The target is a DUF1636 domain-containing protein from Cohaesibacter, or possibly a single domain of it. Its binding site spans helices, strands and loops, with aromatic side chains set among mostly positive charges.

Target sequence: MAKKSGLMQVCVTCRRIDPTDTAADARPIEGQLLHDRLVEAVGKDDVLRDTLAVEPVQCMNSCQQACTVSLRSAGKYGYVIADLDKSDERVDDLLSFSRLYVASDTGAPVWRERPEHVRKNTLVRLHPSPEFPDMKD

The starting design, a 72-residue minibinder: SREEEALYREMMRLVRETEEAYAKGDEERANHLMDQLMNRVRGSPELSDMADEMLDKIQRRYEEEKRRRERQ

Structure prediction before any mutation:
Amino acid sequence: MAKKSGLMQVCVTCRRIDPTDTAADARPIEGQLLHDRLVEAVGKDDVLRDTLAVEPVQCMNSCQQACTVSLRSAGKYGYVIADLDKSDERVDDLLSFSRLYVASDTGAPVWRERPEHVRKNTLVRLHPSPEFPDMKD
Amino acid sequence: SREEEALYREMMRLVRETEEAYAKGDEERANHLMDQLMNRVRGSPELSDMADEMLDKIQRRYEEEKRRRERQ
């Protein structure tokens, strides 16, 4: 039984904006493609397959920064990372960062060890919240 | 431009604060400041590259000093 310690949510409704692309409606949504590639890559990763859940979500209201993912864990910093696409390079960046993240007690991995794209494209850093009062009955 | 000069000054302030945090051994504060700096300059590719290079050098220097102290 695997208890995932980290959660990555991928916006699957956001396209990368290209106003010259008149056939955009006919192409698969970039966020969906990124999500699908991440599910496959995480499932093959010796560390992440047991520690990171990947799930699709509707728009996180950041389409101008598309594509975006969030990475969160109870009691750790959380992150929203932007300007992603389905390329091998971006998928590798996200896996590398996620390995650092799940191994980090605080969720703030050593800064220079983070992939360059992550260092330059973190939109949001959420402060830790281990639980919300009175959410249980 | 005035906006670029103001952004450059803000970048340099955050670099100095990062160095000060490391001088005190406050790694958590240094990480926060580096994140703030990269976010602040994100709209400028030139300043982003410059900041990334400066912060990399600062962190390398700190890690080397930390290793040296631990060997003694």
């Amino acid at each position: 039984m695997a208890k995932k310690s980290g959660l990555m949510q991928v916006c699957v409704t956001c396209r990368r904006i290209d106003p010259t692309d008149t056939a955009a409606d006919a192409r698969p949504i970039e966020g969906q493609l990124l999500h699908d590639r991440l599910v496959e890559a995480v499932g093959k990763d010796d560390v992440l397959r047991d520690t990171l859940a990947v799930e699709p979500v509707q728009c996180m209201n950041s389409c101008q920064q598309a594509c975006t993912v969030s990475l969160r864990s109870a009691g750790k910093y959380g992150y929203v990372i932007a300007d992603l696409d389905k390329s091998d390079e971006r998928v590798d960046d996200l896996l590398s960062f996620s390995r650092l993240y799940v191994a980090s007690d605080t969720g703030a991995p050593v800064w220079r060890e983070r992939p360059e794209h992550v260092r330059k494209n973190t939109l949001v850093r959420l402060h830790p919240s281990p639980e919300f009062p009175d959410m249980k009955d | 431009s005035r906006e670029e000069e103001a952004l450059y000054r803000e970048m340099m302030r955050l670099v100095r604060e990062t160095e000060e945090a490391y001088a005190k051994g406050d790694e958590e504060r240094a990480n926060h400041l580096m994140d703030q700096l990269m976010n602040r300059v994100r709209g400028s590719p030139e300043l982003s590259d410059m900041a990334d290079e400066m912060l990399d050098k600062i962190q390398r220097r700190y890690e080397e000093e930390k290793r040296r102290r631990e060997r003694q």

The binder's second and third helices face the site. Below, residues numbered up to 60 are the binder's, and those from 65 upward are the target's. All structures and binding effects come from computation, with nothing measured. Each variant is built on and compared with the baseline, the best design so far.

## Variant 1

What does S1G+M38G+R40A do?

Prediction: Affinity falls. Binder M38, on helix 2, rests against target W111, R119 and K120, while S1 and R40 make no steady contact. Glycine removes that packing and tends to loosen helices, a plausible cause, though the variant has no reliable pose to inspect.

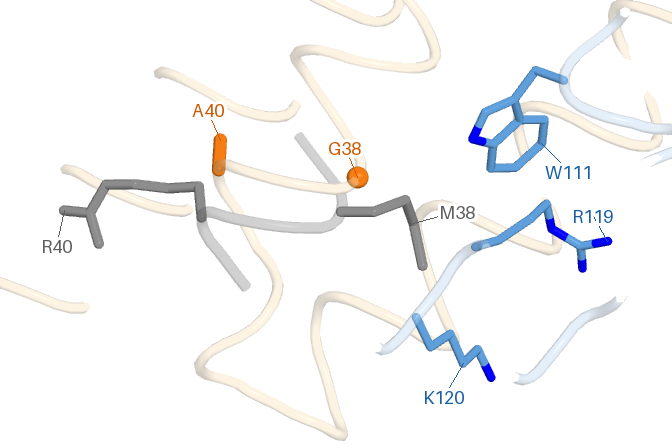
M38G and R40A near target W111, R119 and K120, with old side chains gray, new ones orange and target residues blue. Only one of the repeated predictions is pictured each time, with dashes for its possible hydrogen bonds; the text counts only contacts that most of the models share.

## Variant 2

How does D35A+D49G+D52E fare?

Prediction: It is expected to be a much weaker binder. In the baseline, D35 forms salt bridges with target R114 and R125, and on helix 3, D49 pairs with K120 and D52 with R119. Removing the charge at 35 and 49 probably hurts on this positive surface, but the new pose is uncertain.

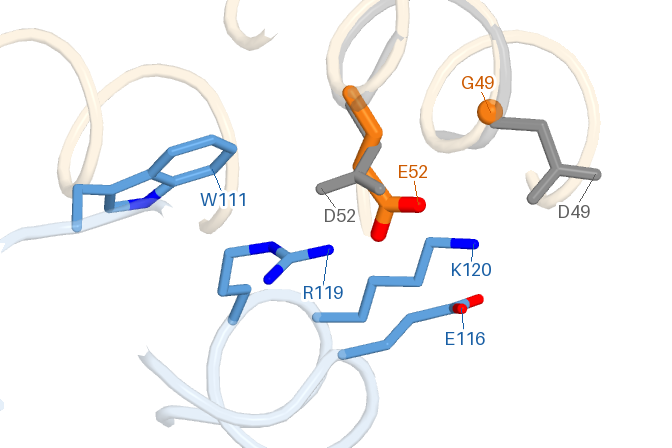
D52E and D49G, laid onto the earlier pose, near target E116, R119 and K120.

## Variant 3

What happens with M34R+D35M+D49A?

Prediction: Affinity drops sharply. The same acids disappear, and M34, which lies against target W111, becomes a positive residue near several target arginines. Charge mismatch is a reasonable guess, with no dependable pose to check it.

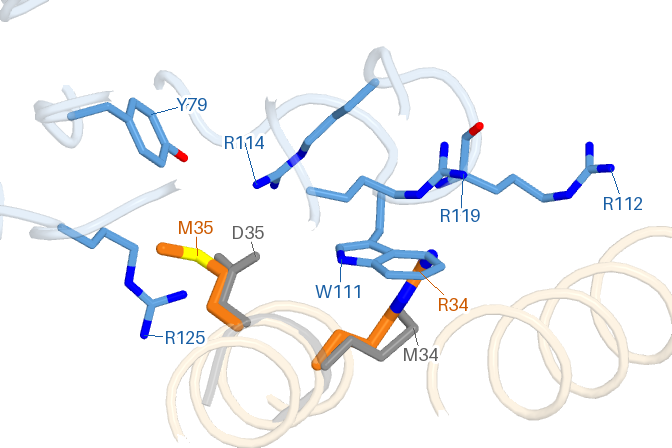
D35M and M34R, laid onto the earlier pose, near target W111, R114 and R125.

## Variant 4

What is the effect of V15A+N31S+H32F?

Prediction: Affinity holds about level. On helix 2, N31 only grazes the target, whereas serine hydrogen-bonds to R114. F32 gives up histidine's hydrogen bond to Y77, keeps its packing on Y77 and R125, and reaches H127. These changes may cancel; position 15 makes no steady contact.

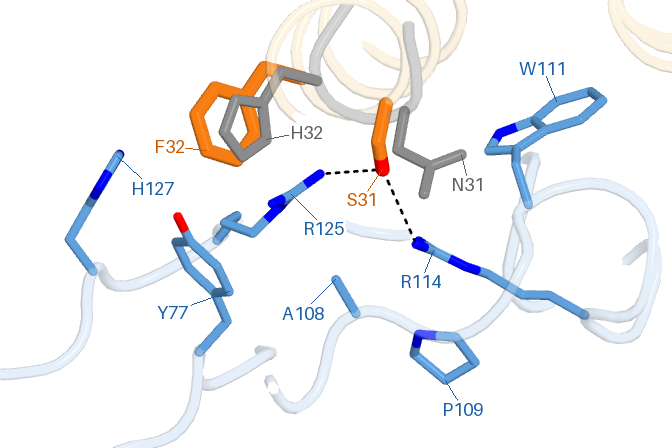
H32F and N31S near target Y77, R114, R125 and H127.

## Variant 5

Where does A6R+N31Y lead?

Prediction: Affinity rises, and this becomes the baseline. The larger Y31 settles against target A108, and D35 gains a hydrogen bond to W111. Since R6, on helix 1, has no steady contact, the tyrosine's fuller fit is the likelier cause.

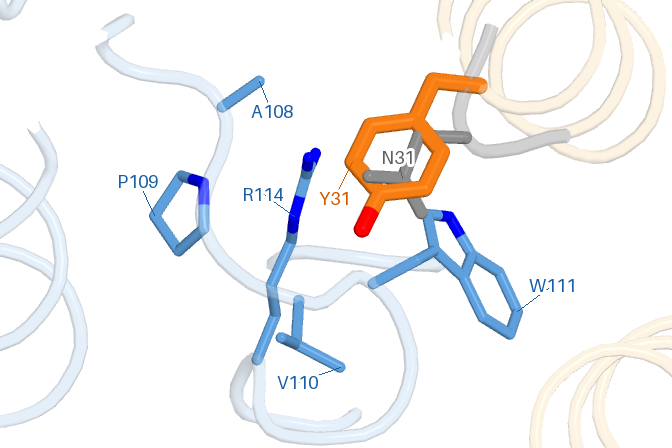
N31Y near target A108, P109, V110 and W111.

## Variant 6

How does M34Q+D35E+D52M compare?

Prediction: A much weaker binder is expected. The edits alter M34's packing partner role at target W111, lengthen the acid that meets R114 and R125, and remove the charge that pairs with R119. No trustworthy pose emerges to separate their effects.

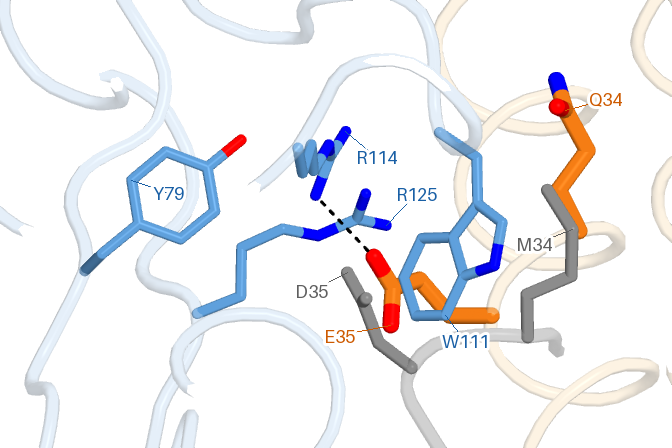
D35E and M34Q near target Y79, W111, R114 and R125.

## Variant 7

What comes of M34Q+M38Q+D52Q?

Prediction: Affinity falls steeply. The methionines against target W111 turn polar, and glutamine cannot replace D52's salt bridge to R119. Losing greasy contact and charge together may be too much, although the pose is again unresolved.

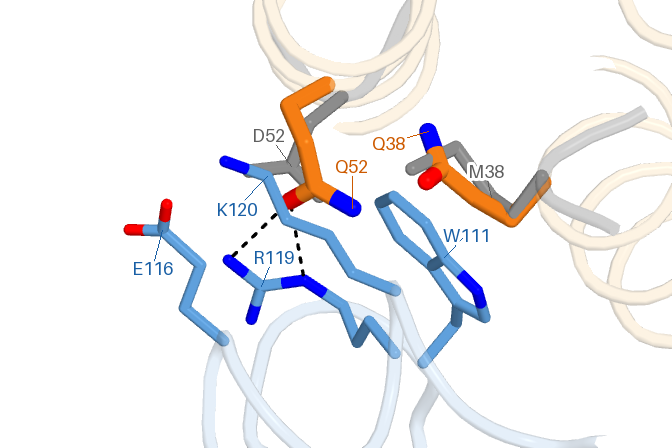
D52Q and M38Q near target W111, E116, R119 and K120.

## Variant 8

What does H32F+M34Q+Q59H do?

Prediction: This is expected to be a stronger binder, and all three edits carry forward. F32 exchanges a hydrogen bond to target R125 for packing on Y77 and R125, while Q34 still lies against W111. On helix 3, H59 loses glutamine's hydrogen bonds to the target backbone but stays against R112.

Elsewhere, Y31 reaches W111, D52 gains a salt bridge and hydrogen bond to R112, and the binder's R60 no longer crowds that like charge. Better charge pairing may contribute, though no edit is isolated. M34Q alone evidently need not cause the losses in variants 6 and 7.

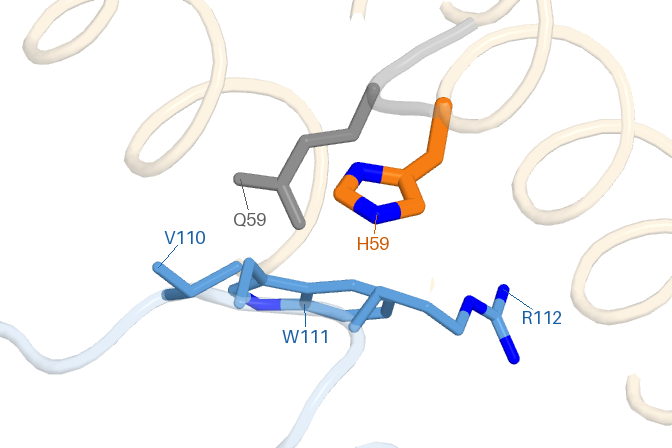
Q59H near target V110, W111 and R112.

## Variant 9

How does V15A+E28L+D35E fare?

Prediction: Affinity goes up, making this the new baseline. E35 keeps the salt bridges to target R114 and R125. It trades aspartate's hydrogen bond to W111 for one to Y79 and packs against both rings, while Q34 now hydrogen-bonds to W111.

L28, on helix 2, loses glutamate's hydrogen bond to Y77 and only brushes the surface, and A15 stays out of contact. The longer acid's reach is a plausible explanation, although the same edit appeared with different partners in variant 6.

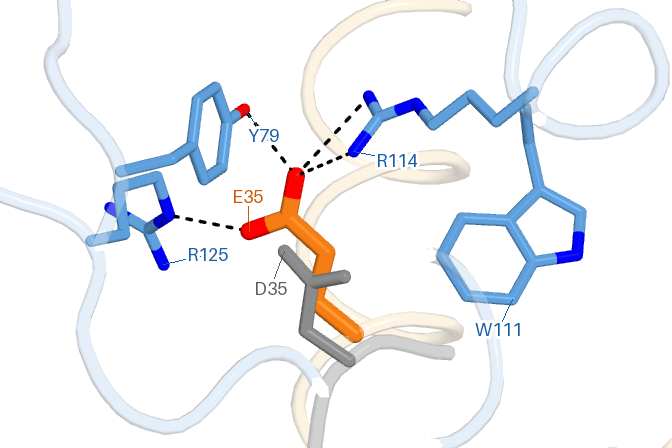
D35E near target Y79, W111, R114 and R125.

## Variant 10

What happens with L28G+Y31E?

Prediction: There is a large fall in affinity. E31 touches target W111 and hydrogen-bonds to its backbone, but loses the tyrosine's contact with P109 and V110. G28 has no steady contact, E35 leaves Y79, and N39 loses its hydrogen bond to the T122 backbone. A broad ring seems to suit this nonpolar patch better, though glycine may also unsettle the helix.

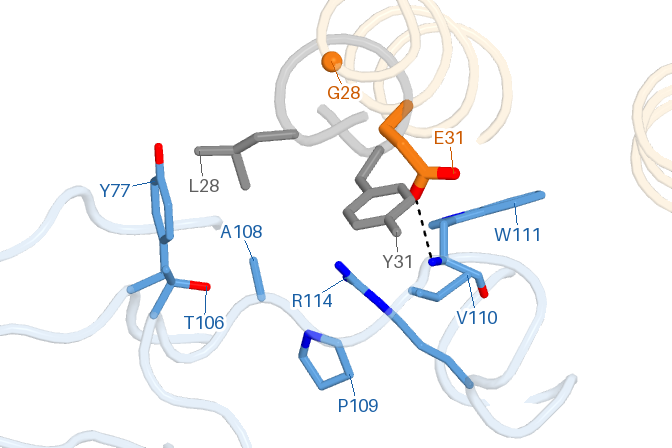
Y31E and L28G near target Y77, P109, V110 and W111.

## Variant 11

What is the effect of Y8F+D52M+M54L?

Prediction: Affinity falls. M52 lies against target E116, R119 and K120, but forfeits aspartate's salt bridges to R112 and R119. Positions 8 and 54 make no steady contact, so those bridges seem to outweigh any relief from removing an acid near E116.

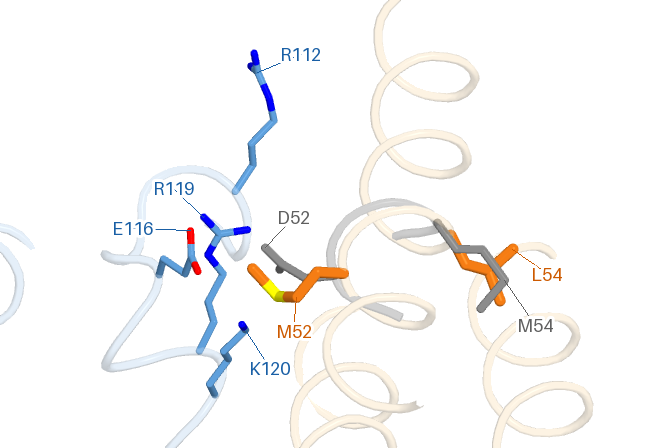
D52M and M54L near target R112, E116, R119 and K120.

## Variant 12

How does E17L+G25D+D52M compare?

Prediction: The variant is expected to bind more weakly. Position 17 on helix 1 and position 25 in a loop stay clear of the target. M52 again swaps charge pairing for packing, which points to the shared edit.

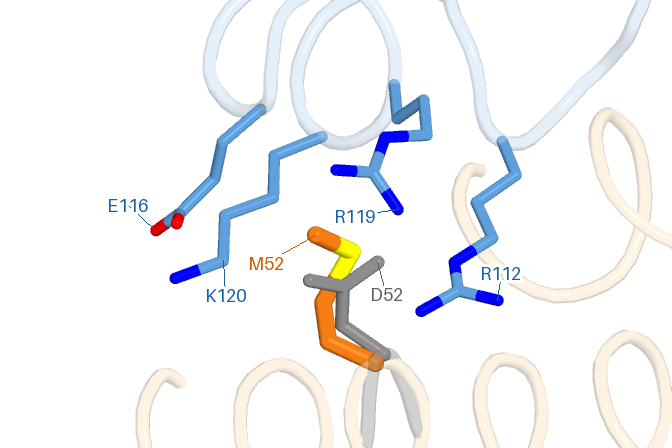
D52M near target R112, E116, R119 and K120.

## Variant 13

Where does S1G+K24A+D52M lead?

Prediction: Affinity drops a long way. M52 again cannot pair with the target arginines, and D56 stops packing against R112. Neither position 1 nor 24 contacts the target steadily, and the contacts do not clearly explain the larger drop.

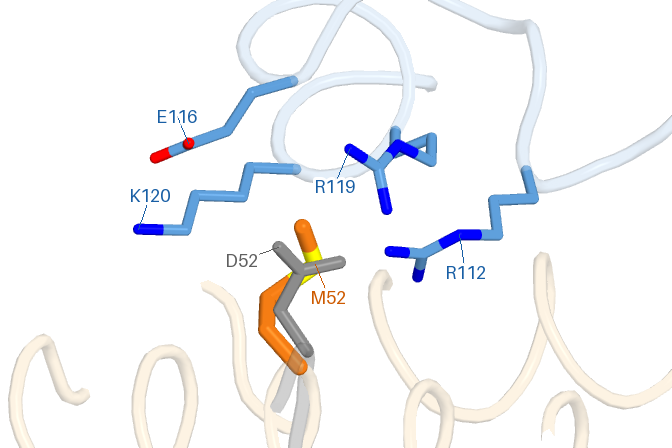
D52M beside target R112, E116, R119 and K120.

## Variant 14

What comes of M38A+D52M?

Prediction: It should be a far weaker binder. M38 packs against target W111 and K120, whereas alanine only skims W111 and R119. M52 now touches W111 but forms no salt bridge. Lost bulk at 38 may add to lost charge at 52.

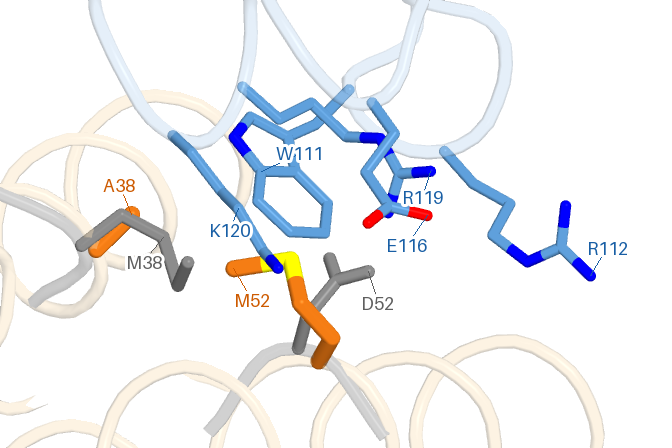
D52M and M38A near target W111, R112, R119 and K120.

## Variant 15

What does S1G+E46R+D52M do?

Prediction: Affinity declines. G1 and R46 have no steady target contact, and M52 packs as in variant 11. D56 picks up a salt bridge to target R119, apparently too little to make up for losing D52.

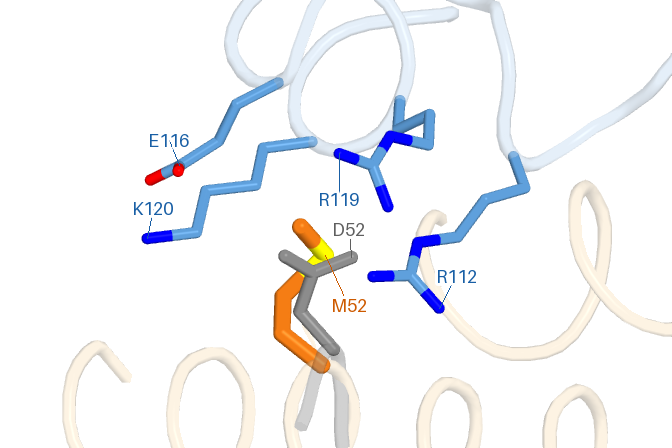
D52M with target R112, E116, R119 and K120.

## Variant 16

How does Q34M+E35D+D52V fare?

Prediction: Affinity falls heavily. M34 still touches target W111 but loses glutamine's hydrogen bond. D35 keeps the salt bridges and hydrogen-bonds to W111, yet no longer reaches Y79. V52 lies against E116 and K120 without pairing with an arginine. Any of these losses could contribute.

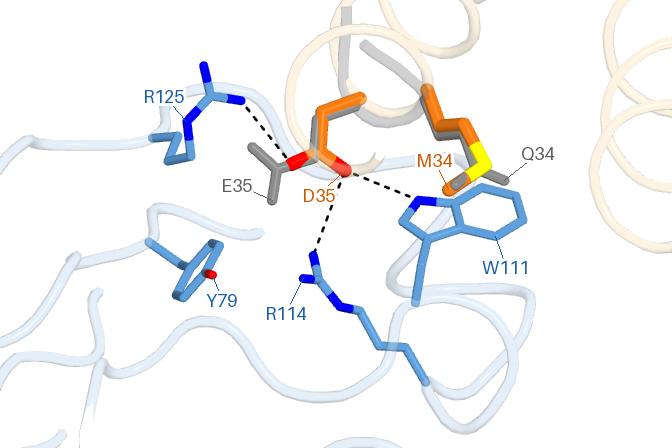
E35D and Q34M near target Y79, W111, R114 and R125.

## Variant 17

What happens with Y8F+D52V?

Prediction: A weaker binder is expected. F8 stays off the interface, and V52 retains only packing on target K120. D56 gains a bridge to R119, while R60 comes near the like-charged R112. Since valine and methionine both accompany losses, the missing charge is the likely cause.

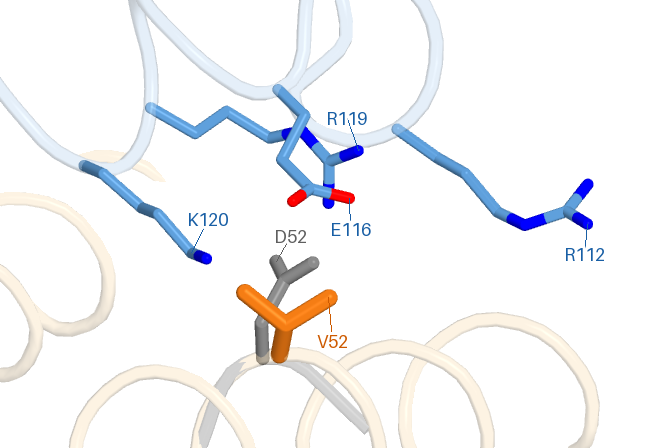
D52V near target R112, E116, R119 and K120.

## Variant 18

What is the effect of S1G+R2A?

Prediction: Affinity is essentially unchanged, and the baseline stays. These N-terminal positions make no steady target contact before or after. That suggests S1G contributed little to the earlier losses.

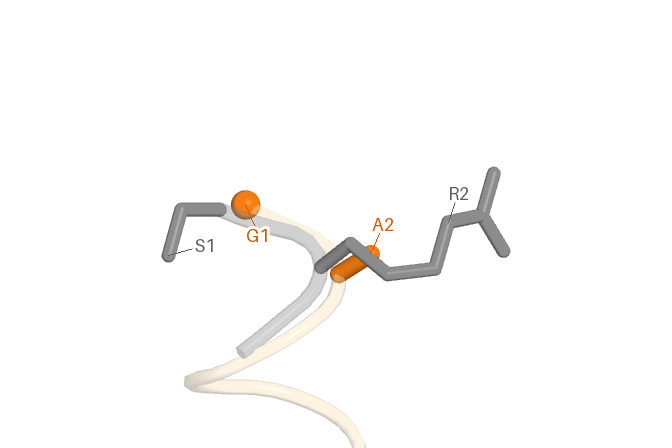
S1G and R2A, with no target residue close enough to draw.

## Variant 19

How does R2A+Y31S+Q34M compare?

Prediction: Affinity falls sharply. S31 hydrogen-bonds to target R114 but gives up packing on P109, V110 and W111. M34 loses the hydrogen bond to W111, and D52 parts from R112. R2A looked harmless in variant 18, so the interface edits are the likelier cause. Serine matched asparagine in variant 4, but here it replaces a well-seated ring.

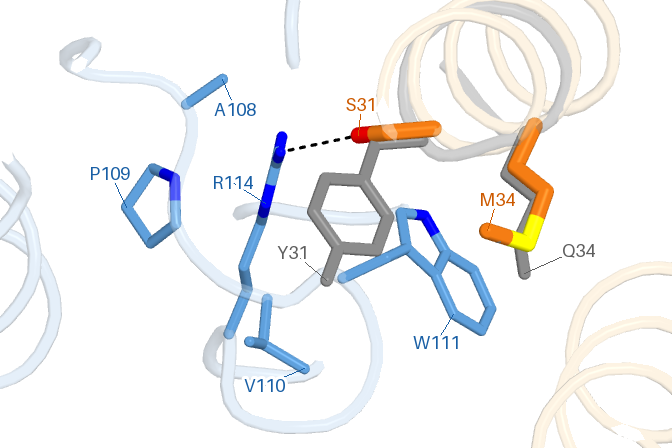
Y31S and Q34M near target P109, V110, W111 and R114.

## What the target wants

The best design is variant 9, carrying A6R+V15A+E28L+N31Y+H32F+M34Q+D35E+Q59H. It is predicted to bind far more strongly than the start, with a confidently modelled interface.

Final sequence: SREEERLYREMMRLARETEEAYAKGDELRAYFLQEQLMNRVRGSPELSDMADEMLDKIHRRYEEEKRRRERQ

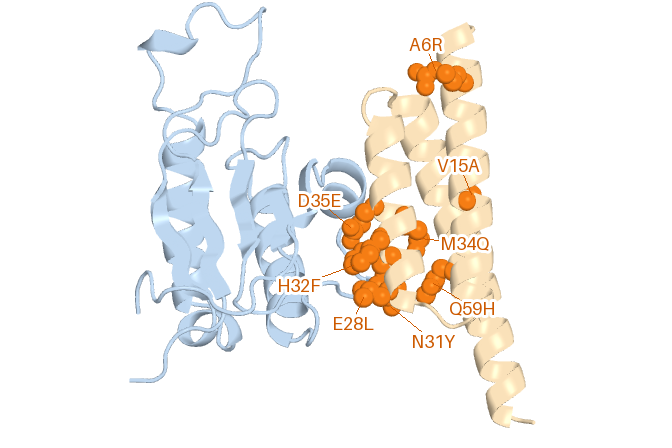
The final complex, with the target pale blue, the binder pale orange and side chains that differ from the start as orange spheres.

The predictions favor a binder that surrounds target W111 with helix 2: an aromatic Y31 that also covers P109 and V110, Q34 to pack and hydrogen-bond, and a bulky, nonpolar M38. F32 lies against Y77 and R125, and H59 against R112. These preferences are inferred from combined edits. N39 and R42 supply hydrogen bonds around target N121 and T122, but were never varied.

The predictions also favor acids facing the target's positive charges: glutamate at 35 for R114 and R125, long enough to reach Y79, and aspartate at 52 for R112 and R119, supported by D49 at K120 and D56 at R112. They argue against neutralizing 35 or 52, shrinking 38, or replacing the ring at 31, even when the substitute makes a new contact.